The target is the YmgD protein from Roseobacteraceae.

Target sequence: MHNIIKIAAVAAVALTASSASAQMDAEMSRILDAAMPYMHHSCESVLANYGEDENQVAEIVRLMVAVSLFNREYNIEAMFPDETERATLKDKFTAALEEKCEADPNTLLAGAVDAAVEDAVH

Starting minibinder: LAEIYRALRELDVEARKEAIERIFRMLFEETSARAAAAGAAGLELFRSIMDFKDSLEPSPDSELRQALRRLRERFRARRGDGGDDAAAA

Modelled complex:
């Protein structure tokens, strides 16, 4: 009886973990799908086409950040456990993105976002 | 990754869209497989990504929105972009 209960509990945990992983893969897949239509745009062309909707452009950047972190496998919370460090990281990212897009408006926005993530982390 | 973005930039728009789809779908599948194999560490990665992305939530005065607004204004001024959607004043 105890061994049967333990086996069932282990199986339930394994199924739960597998289901959680599948849900998170699905969420990351939805993020990539949402980012995909914008990934051919430069910094300049995204703002020219969508800049009237500031929330939309900010969302596009947020999606591209998620894609960048996923492709690089960066666990920000593990790398920067202190919330003060993570707040600084957000500021560094934002400043780096603005600098890169201003210096080269024709760079791909997704590329500028990825480079800004890399700069902020180091 | 930076090399991928540099190469994509040199393609015409049609080829760029096709290459982006192929490359980033492939990267997604490979990264997803590694995250799944990592077990709990992979779940922590997903959680961390969502948390950081959400921390960039646009507020009226967020630094991200202000930076994007500054870029838009500088780009519009540089182009003199009155022809495409100018409501000529």

Every structure and every effect on binding described here was computed, not measured in an experiment.

The first mutant combined K17E, K53R and E63W in the binder. K17 had rested against target H40, K53 against I31, R62 and A66, and E63 had grazed D91 and T94. Predicted affinity fell sharply. R53 gained a salt bridge to target E27 but left I31 and A66, while E17 kept H40 and W63 met T94. A bulky cation beside target R62 may be unwelcome, though no replacement was tested alone.

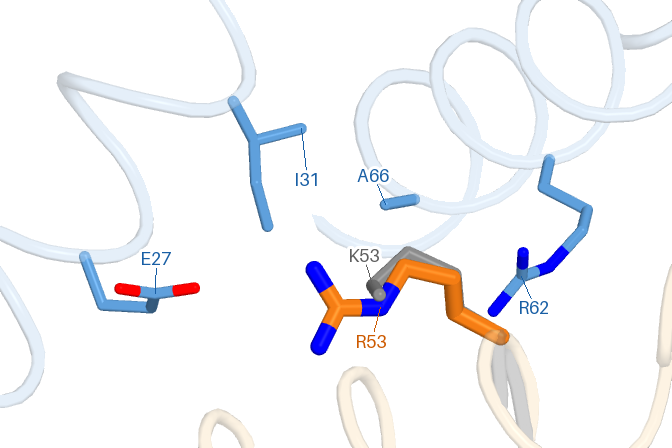
K53R with target E27, I31, R62 and A66; in close-ups the old side chain is gray, the new one orange and the target's residues blue. Only one of the repeated predictions is pictured each time, with dashes for its possible hydrogen bonds; the text follows the consensus of the predictions, so the two can differ.

Back on the starting design came F52I and R69E. Binder F52 had filled a patch formed by target V65, L69, I76, L89 and K90, and R69 had paired with E54. This mutant was predicted to bind worse. I52 reached only L69 and I76, and E69 had no steady partner. Both reduced hydrophobic coverage and the charge reversal probably mattered.

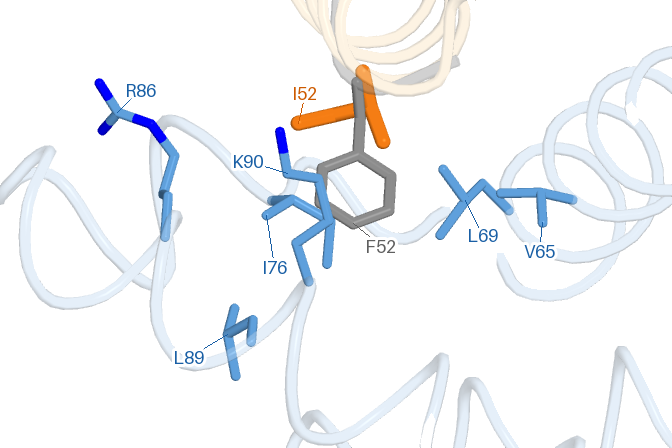
F52I with target V65, L69, I76, L89 and K90.

R65A and R70P replaced arginines in the binder's fourth helix. R65 had engaged target E54, N55 and A58, and R70 had paired with E98. The modelled interaction got weaker. Both salt bridges disappeared, and proline, which lacks a backbone NH, may also have disturbed the helix.

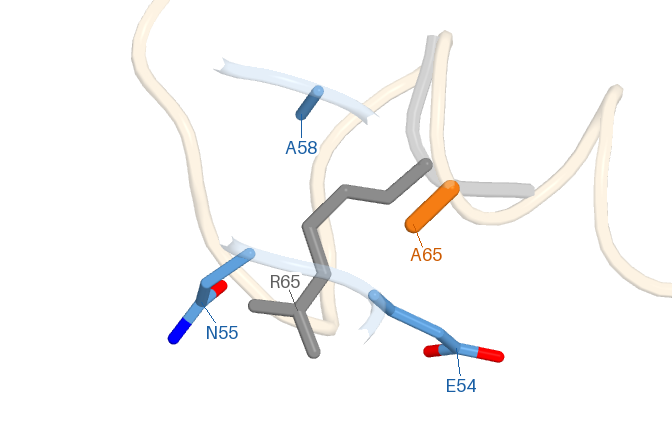
R65A with target E54, N55 and A58.

Next were R34M, M50F and L68K. Binder R34 had bridged to target E73, M50 had touched E27 and I31, and L68 had sat against V57, A58 and V61. Predicted affinity dropped. F50 added M24 and M28, but M34 lost the bridge and K68 put a charge beside V57 and V61, which plausibly outweighed any gain.

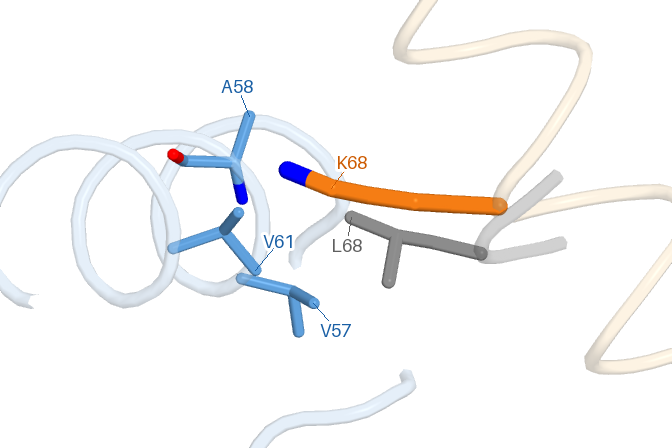
L68K with target V57, A58 and V61.

R72H came with A87P. Binder R72 had touched target L47, hydrogen-bonded to the G51 backbone and paired with E54, while A87 had no steady partner. Predicted affinity rose, and this mutant became the incumbent. H72 gave up the salt bridge but kept L47 and G51 and added E52, and P87 brushed N49. The compact ring may fit this spot better, or proline may steady the binder's tail.

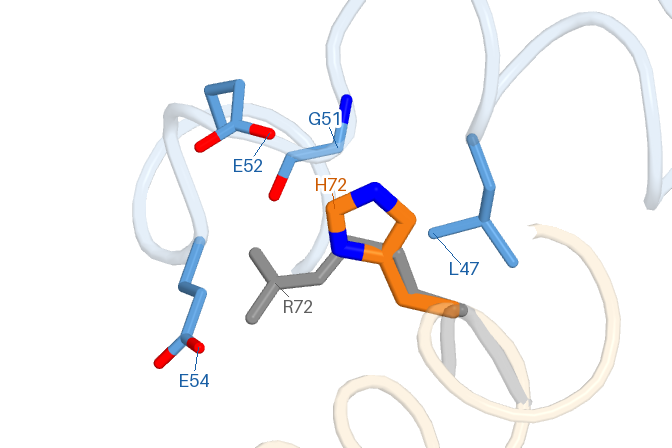
R72H with target L47, G51, E52 and E54.

The new incumbent then received T31V and P87A. Binder T31 had lain against target F70 and E73, and P87 had only skimmed N49. The pair was predicted to bind worse. V31 kept the same neighbours and A87 had none, so contacts explain little, although the result fits some role for the proline.

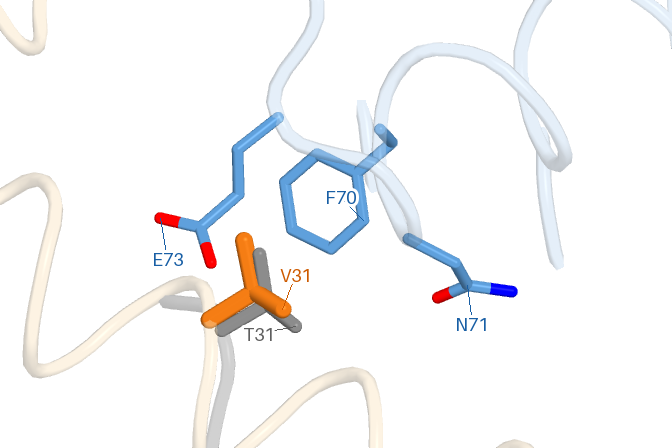
T31V with target F70, N71 and E73.

In the S48P, A89G mutant, the old binder serine had hydrogen-bonded to target N75 and the backbone of I76 and E77, whereas A89 had been free. The modelled interaction became much weaker. P48 stayed near N75 and E77 without those bonds, and G89 touched nothing steadily. Lost hydrogen bonding and a strained third helix are the likely causes.

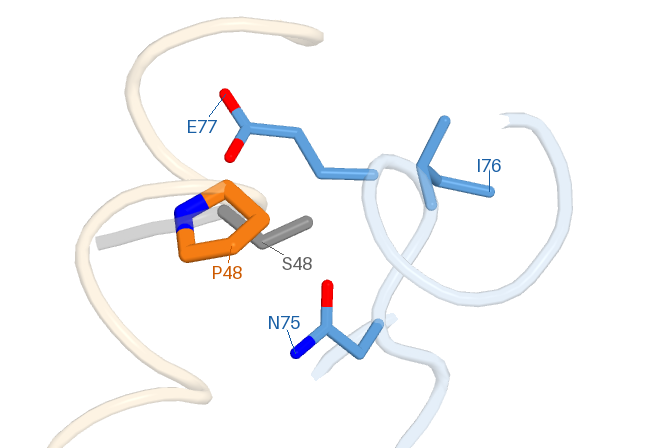
S48P with target N75, I76 and E77.

K53W, R70M and R78K followed. Binder K53 had adjoined target I31, R62 and A66, while R70 and R78 had formed salt bridges with E98 and E44. Predicted affinity fell a long way. W53 kept the lysine's neighbours, but both bridges went, as did one between binder D54 and target R62. Bulk at 53 and the lost charge pairs could each be responsible.

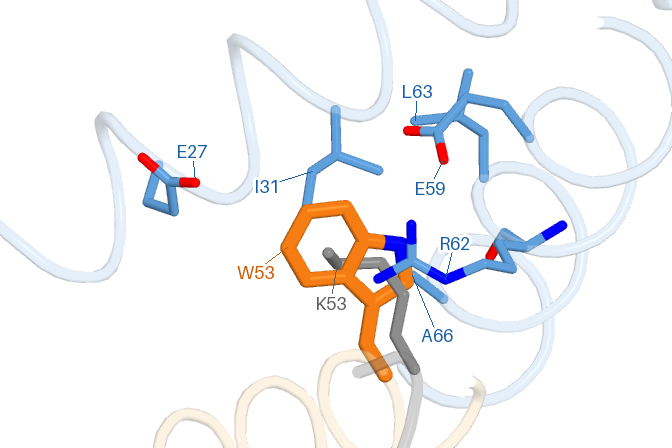
K53W with target E27, I31, R62 and A66.

S32A and A89N changed a binder serine that had hydrogen-bonded to target D25 and the unengaged terminal residue. Predicted affinity was essentially unchanged, so the incumbent stayed. A32 only grazed D25 and F70, and N89 found no partner, suggesting that the hydrogen bond was dispensable.

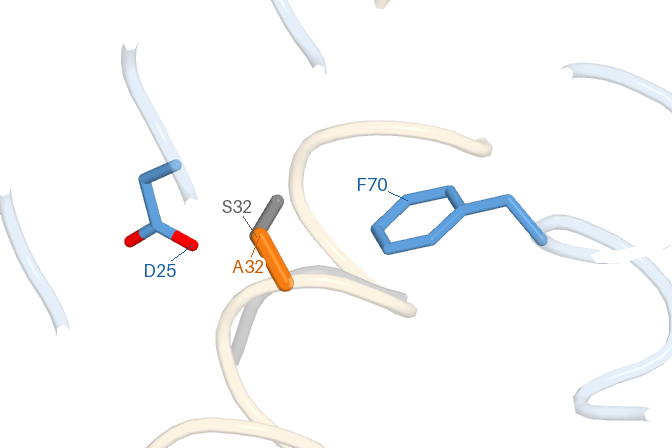
S32A with target D25 and F70.

Another mutant carried T31A, P58E and R65M. Binder T31 had touched target F70 and E73, P58 had skimmed N55, A58 and R62, and R65 had bonded to E54 and N55. It was predicted to bind about as well as the incumbent and was not kept. A31 retained F70, M65 lay against E54 and N55, and E58 paired with R62, albeit near acidic E59. The new salt bridge may have offset the lost one.

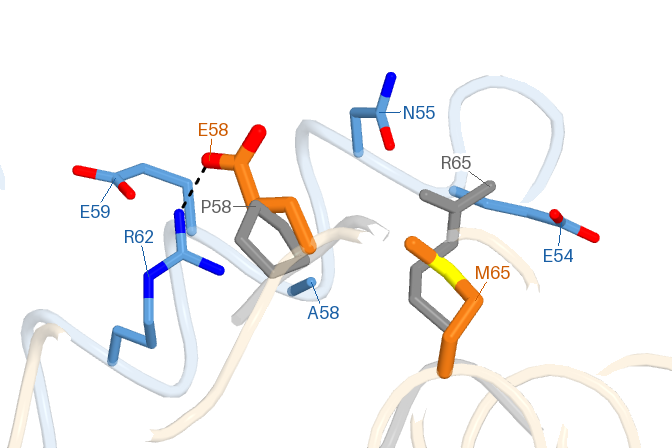
R65M and P58E with target E54, N55, A58, E59 and R62.

L64A, H72R and A89D were tried together. Binder L64 had covered target A58 and V61, H72 had met L47, G51 and E52, and A89 had been free. The modelled interaction weakened greatly. A64 left its hydrophobic partners, R72 regained E54 but missed L47, and D89 stayed unengaged. The loss seems too large to blame on the reversion alone, so the leucine probably mattered.

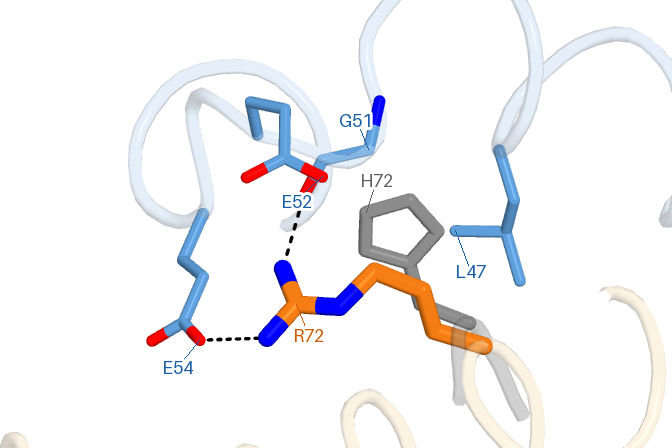
H72R with target L47, G51, E52 and E54.

Then came R9N and R78L. Binder R9 had paired with target D104 beside N106 and L108, and R78 had paired with E44. Predicted affinity declined. N9 hydrogen-bonded to the N106 backbone and kept L108, while L78 had no steady contact. Neutral side chains apparently served these acidic sites less well.

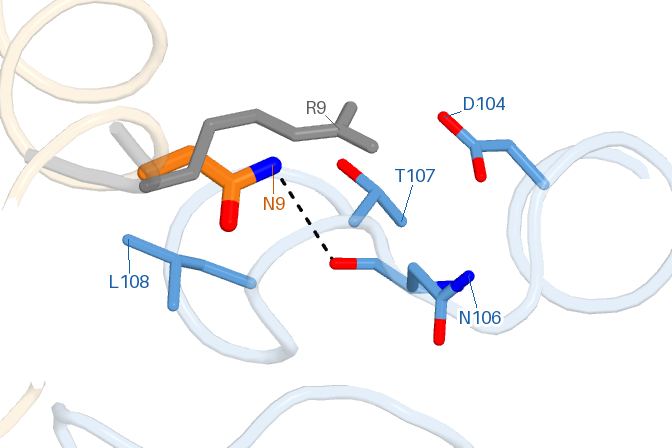
R9N with target D104, N106, T107 and L108.

E21R, L27I and R70L altered binder residues that had touched target M36, N71 and E98, respectively. The result was predicted to bind worse. I27 kept N71, but R21 and L70 hardly reached their partners. Losing the E98 salt bridge is a plausible cause, shared with the other replacements at 70.

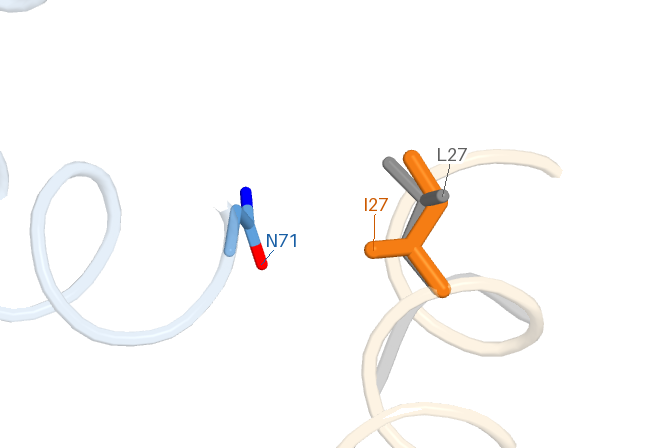
L27I with target N71.

L8N was paired with F28I. Binder L8 had just brushed target L108, while F28 had spanned D25, M28, S29, L32 and F70. Predicted affinity fell steeply. I28 kept only M28, L32 and F70, and N8 lost contact. Isoleucine probably underfilled the site, though asparagine may also have destabilized the binder's first helix.

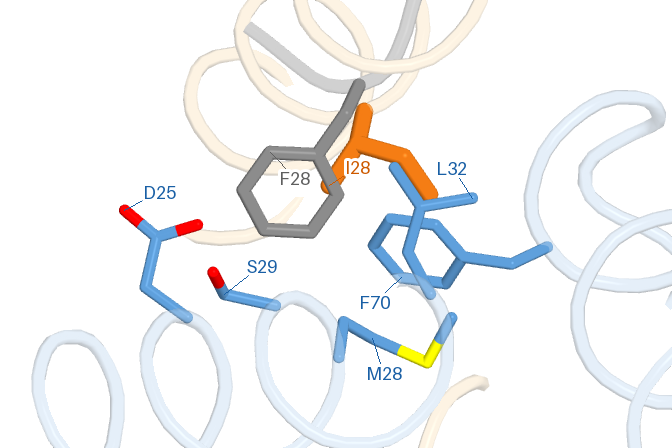
F28I with target D25, M28, S29, L32 and F70.

F46Y, S48N and K53A all lay in the binder's third helix. F46 had touched target M24, M28 and F70, S48 had bonded to N75 and the neighbouring backbone, and K53 had sat against I31, A66 and the like-charged R62. The modelled interaction got stronger, making this the incumbent. Y46 hydrogen-bonded to E27 while keeping M24 and F70, N48 retained a bond to N75, and A53 made only light contact. The added hydrogen bond and relief of repulsion from R62 may both have helped.

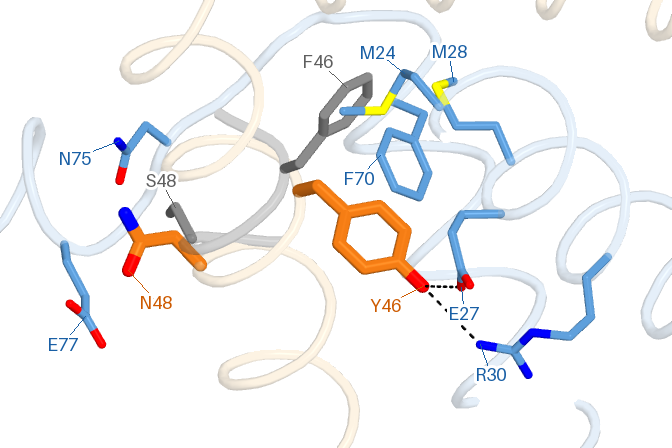
F46Y and S48N with target M24, E27, M28, F70, N75 and E77.

On that background came S32D, F52L and E63R. Binder S32 had bonded to the backbone of target D25, F52 had occupied the patch around L69 and I76, and E63 had grazed D91 and T94. This mutant was predicted to bind far worse. R63 paired with D91, but D32 faced the like-charged D25 and L52 kept only I76. As with isoleucine, an aliphatic residue seemed unable to stand in for the ring at 52.

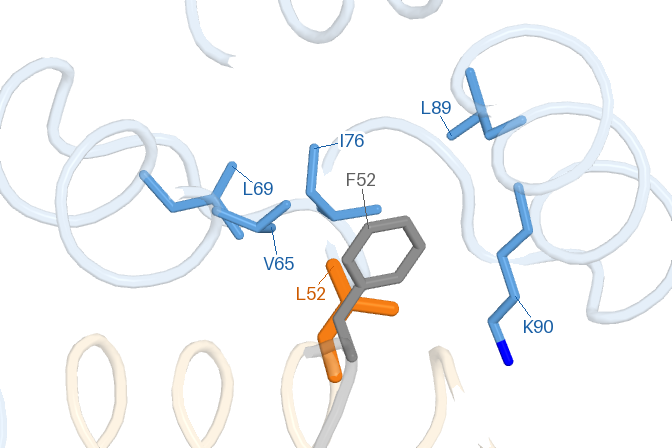
F52L with target V65, L69, I76, L89 and K90.

N48S was combined with D54S. Binder N48 had engaged target N75 and E77, and D54 had been in marginal contact with R62. Predicted affinity went down. S48 recovered its bonds to the I76 and E77 backbone, and S54 stayed marginal. The contacts do not explain the drop, which could reflect either a preference for asparagine or the lost negative charge near R62.

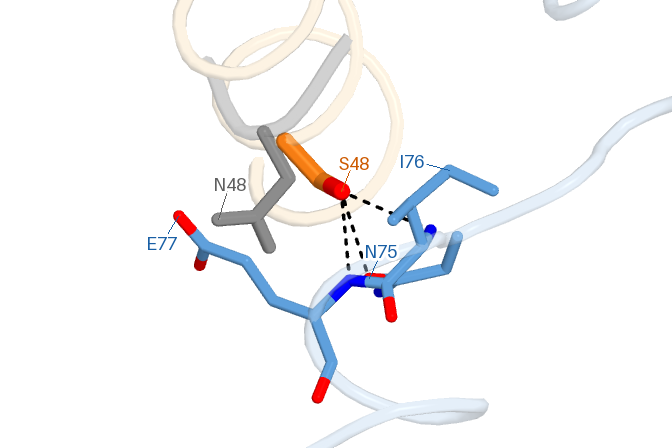
N48S with target N75, I76 and E77.

R34K, E63D and A67H changed binder residues that had, in turn, paired with target E73, grazed D91 and T94, and touched E98. The modelled interaction weakened. K34 kept the salt bridge, and H67 reached T94 and A95 and hydrogen-bonded to E98, but D63 sat close to acidic D91. Repulsion or crowding may have cancelled the added contacts.

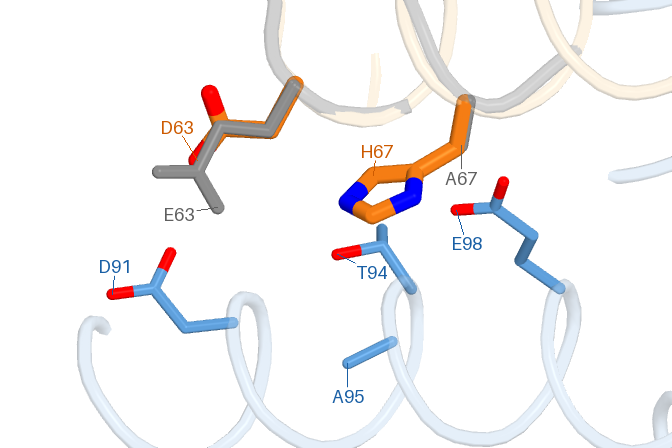
A67H and E63D with target D91, T94, A95 and E98.

The best design overall, predicted to bind better than the start, carried F46Y, S48N, K53A, R72H and A87P.

Its sequence: LAEIYRALRELDVEARKEAIERIFRMLFEETSARAAAAGAAGLELYRNIMDFADSLEPSPDSELRQALRRLHERFRARRGDGGDDAPAA

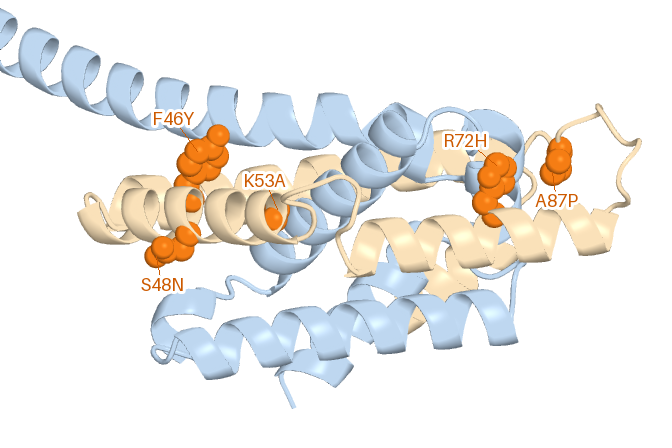
The final complex, with the target pale blue, the binder pale orange and side chains that differ from the start as orange spheres.

Since replacements always came in groups, the lessons for single positions are inferences. The predictions favor a hydrophobic core of binder F28 against target M28, L32 and F70, binder F52 against V65, L69, I76 and L89, and binder L64 and L68 around V61. They also favor tyrosine at binder 46 bonding to target E27, asparagine at 48 bonding to N75, a small neutral residue at 53 beside R62, histidine at 72 against L47 and G51, and possibly proline at 87.

Around that core, the predictions favor keeping binder arginines opposite the target's acids: R9 with D104, R34 with E73, R69 with E54 and R70 with E98. Binder 31, 32 and 65 appeared more forgiving, accepting alanine, alanine and methionine, respectively. The changes to avoid are those seen in mutants with lower predicted affinity: shrinking the core side chains, placing a charge on the V57 and V61 patch, adding bulk at binder 53, putting proline in the interface helices, and bringing acids close to target D25 or D91.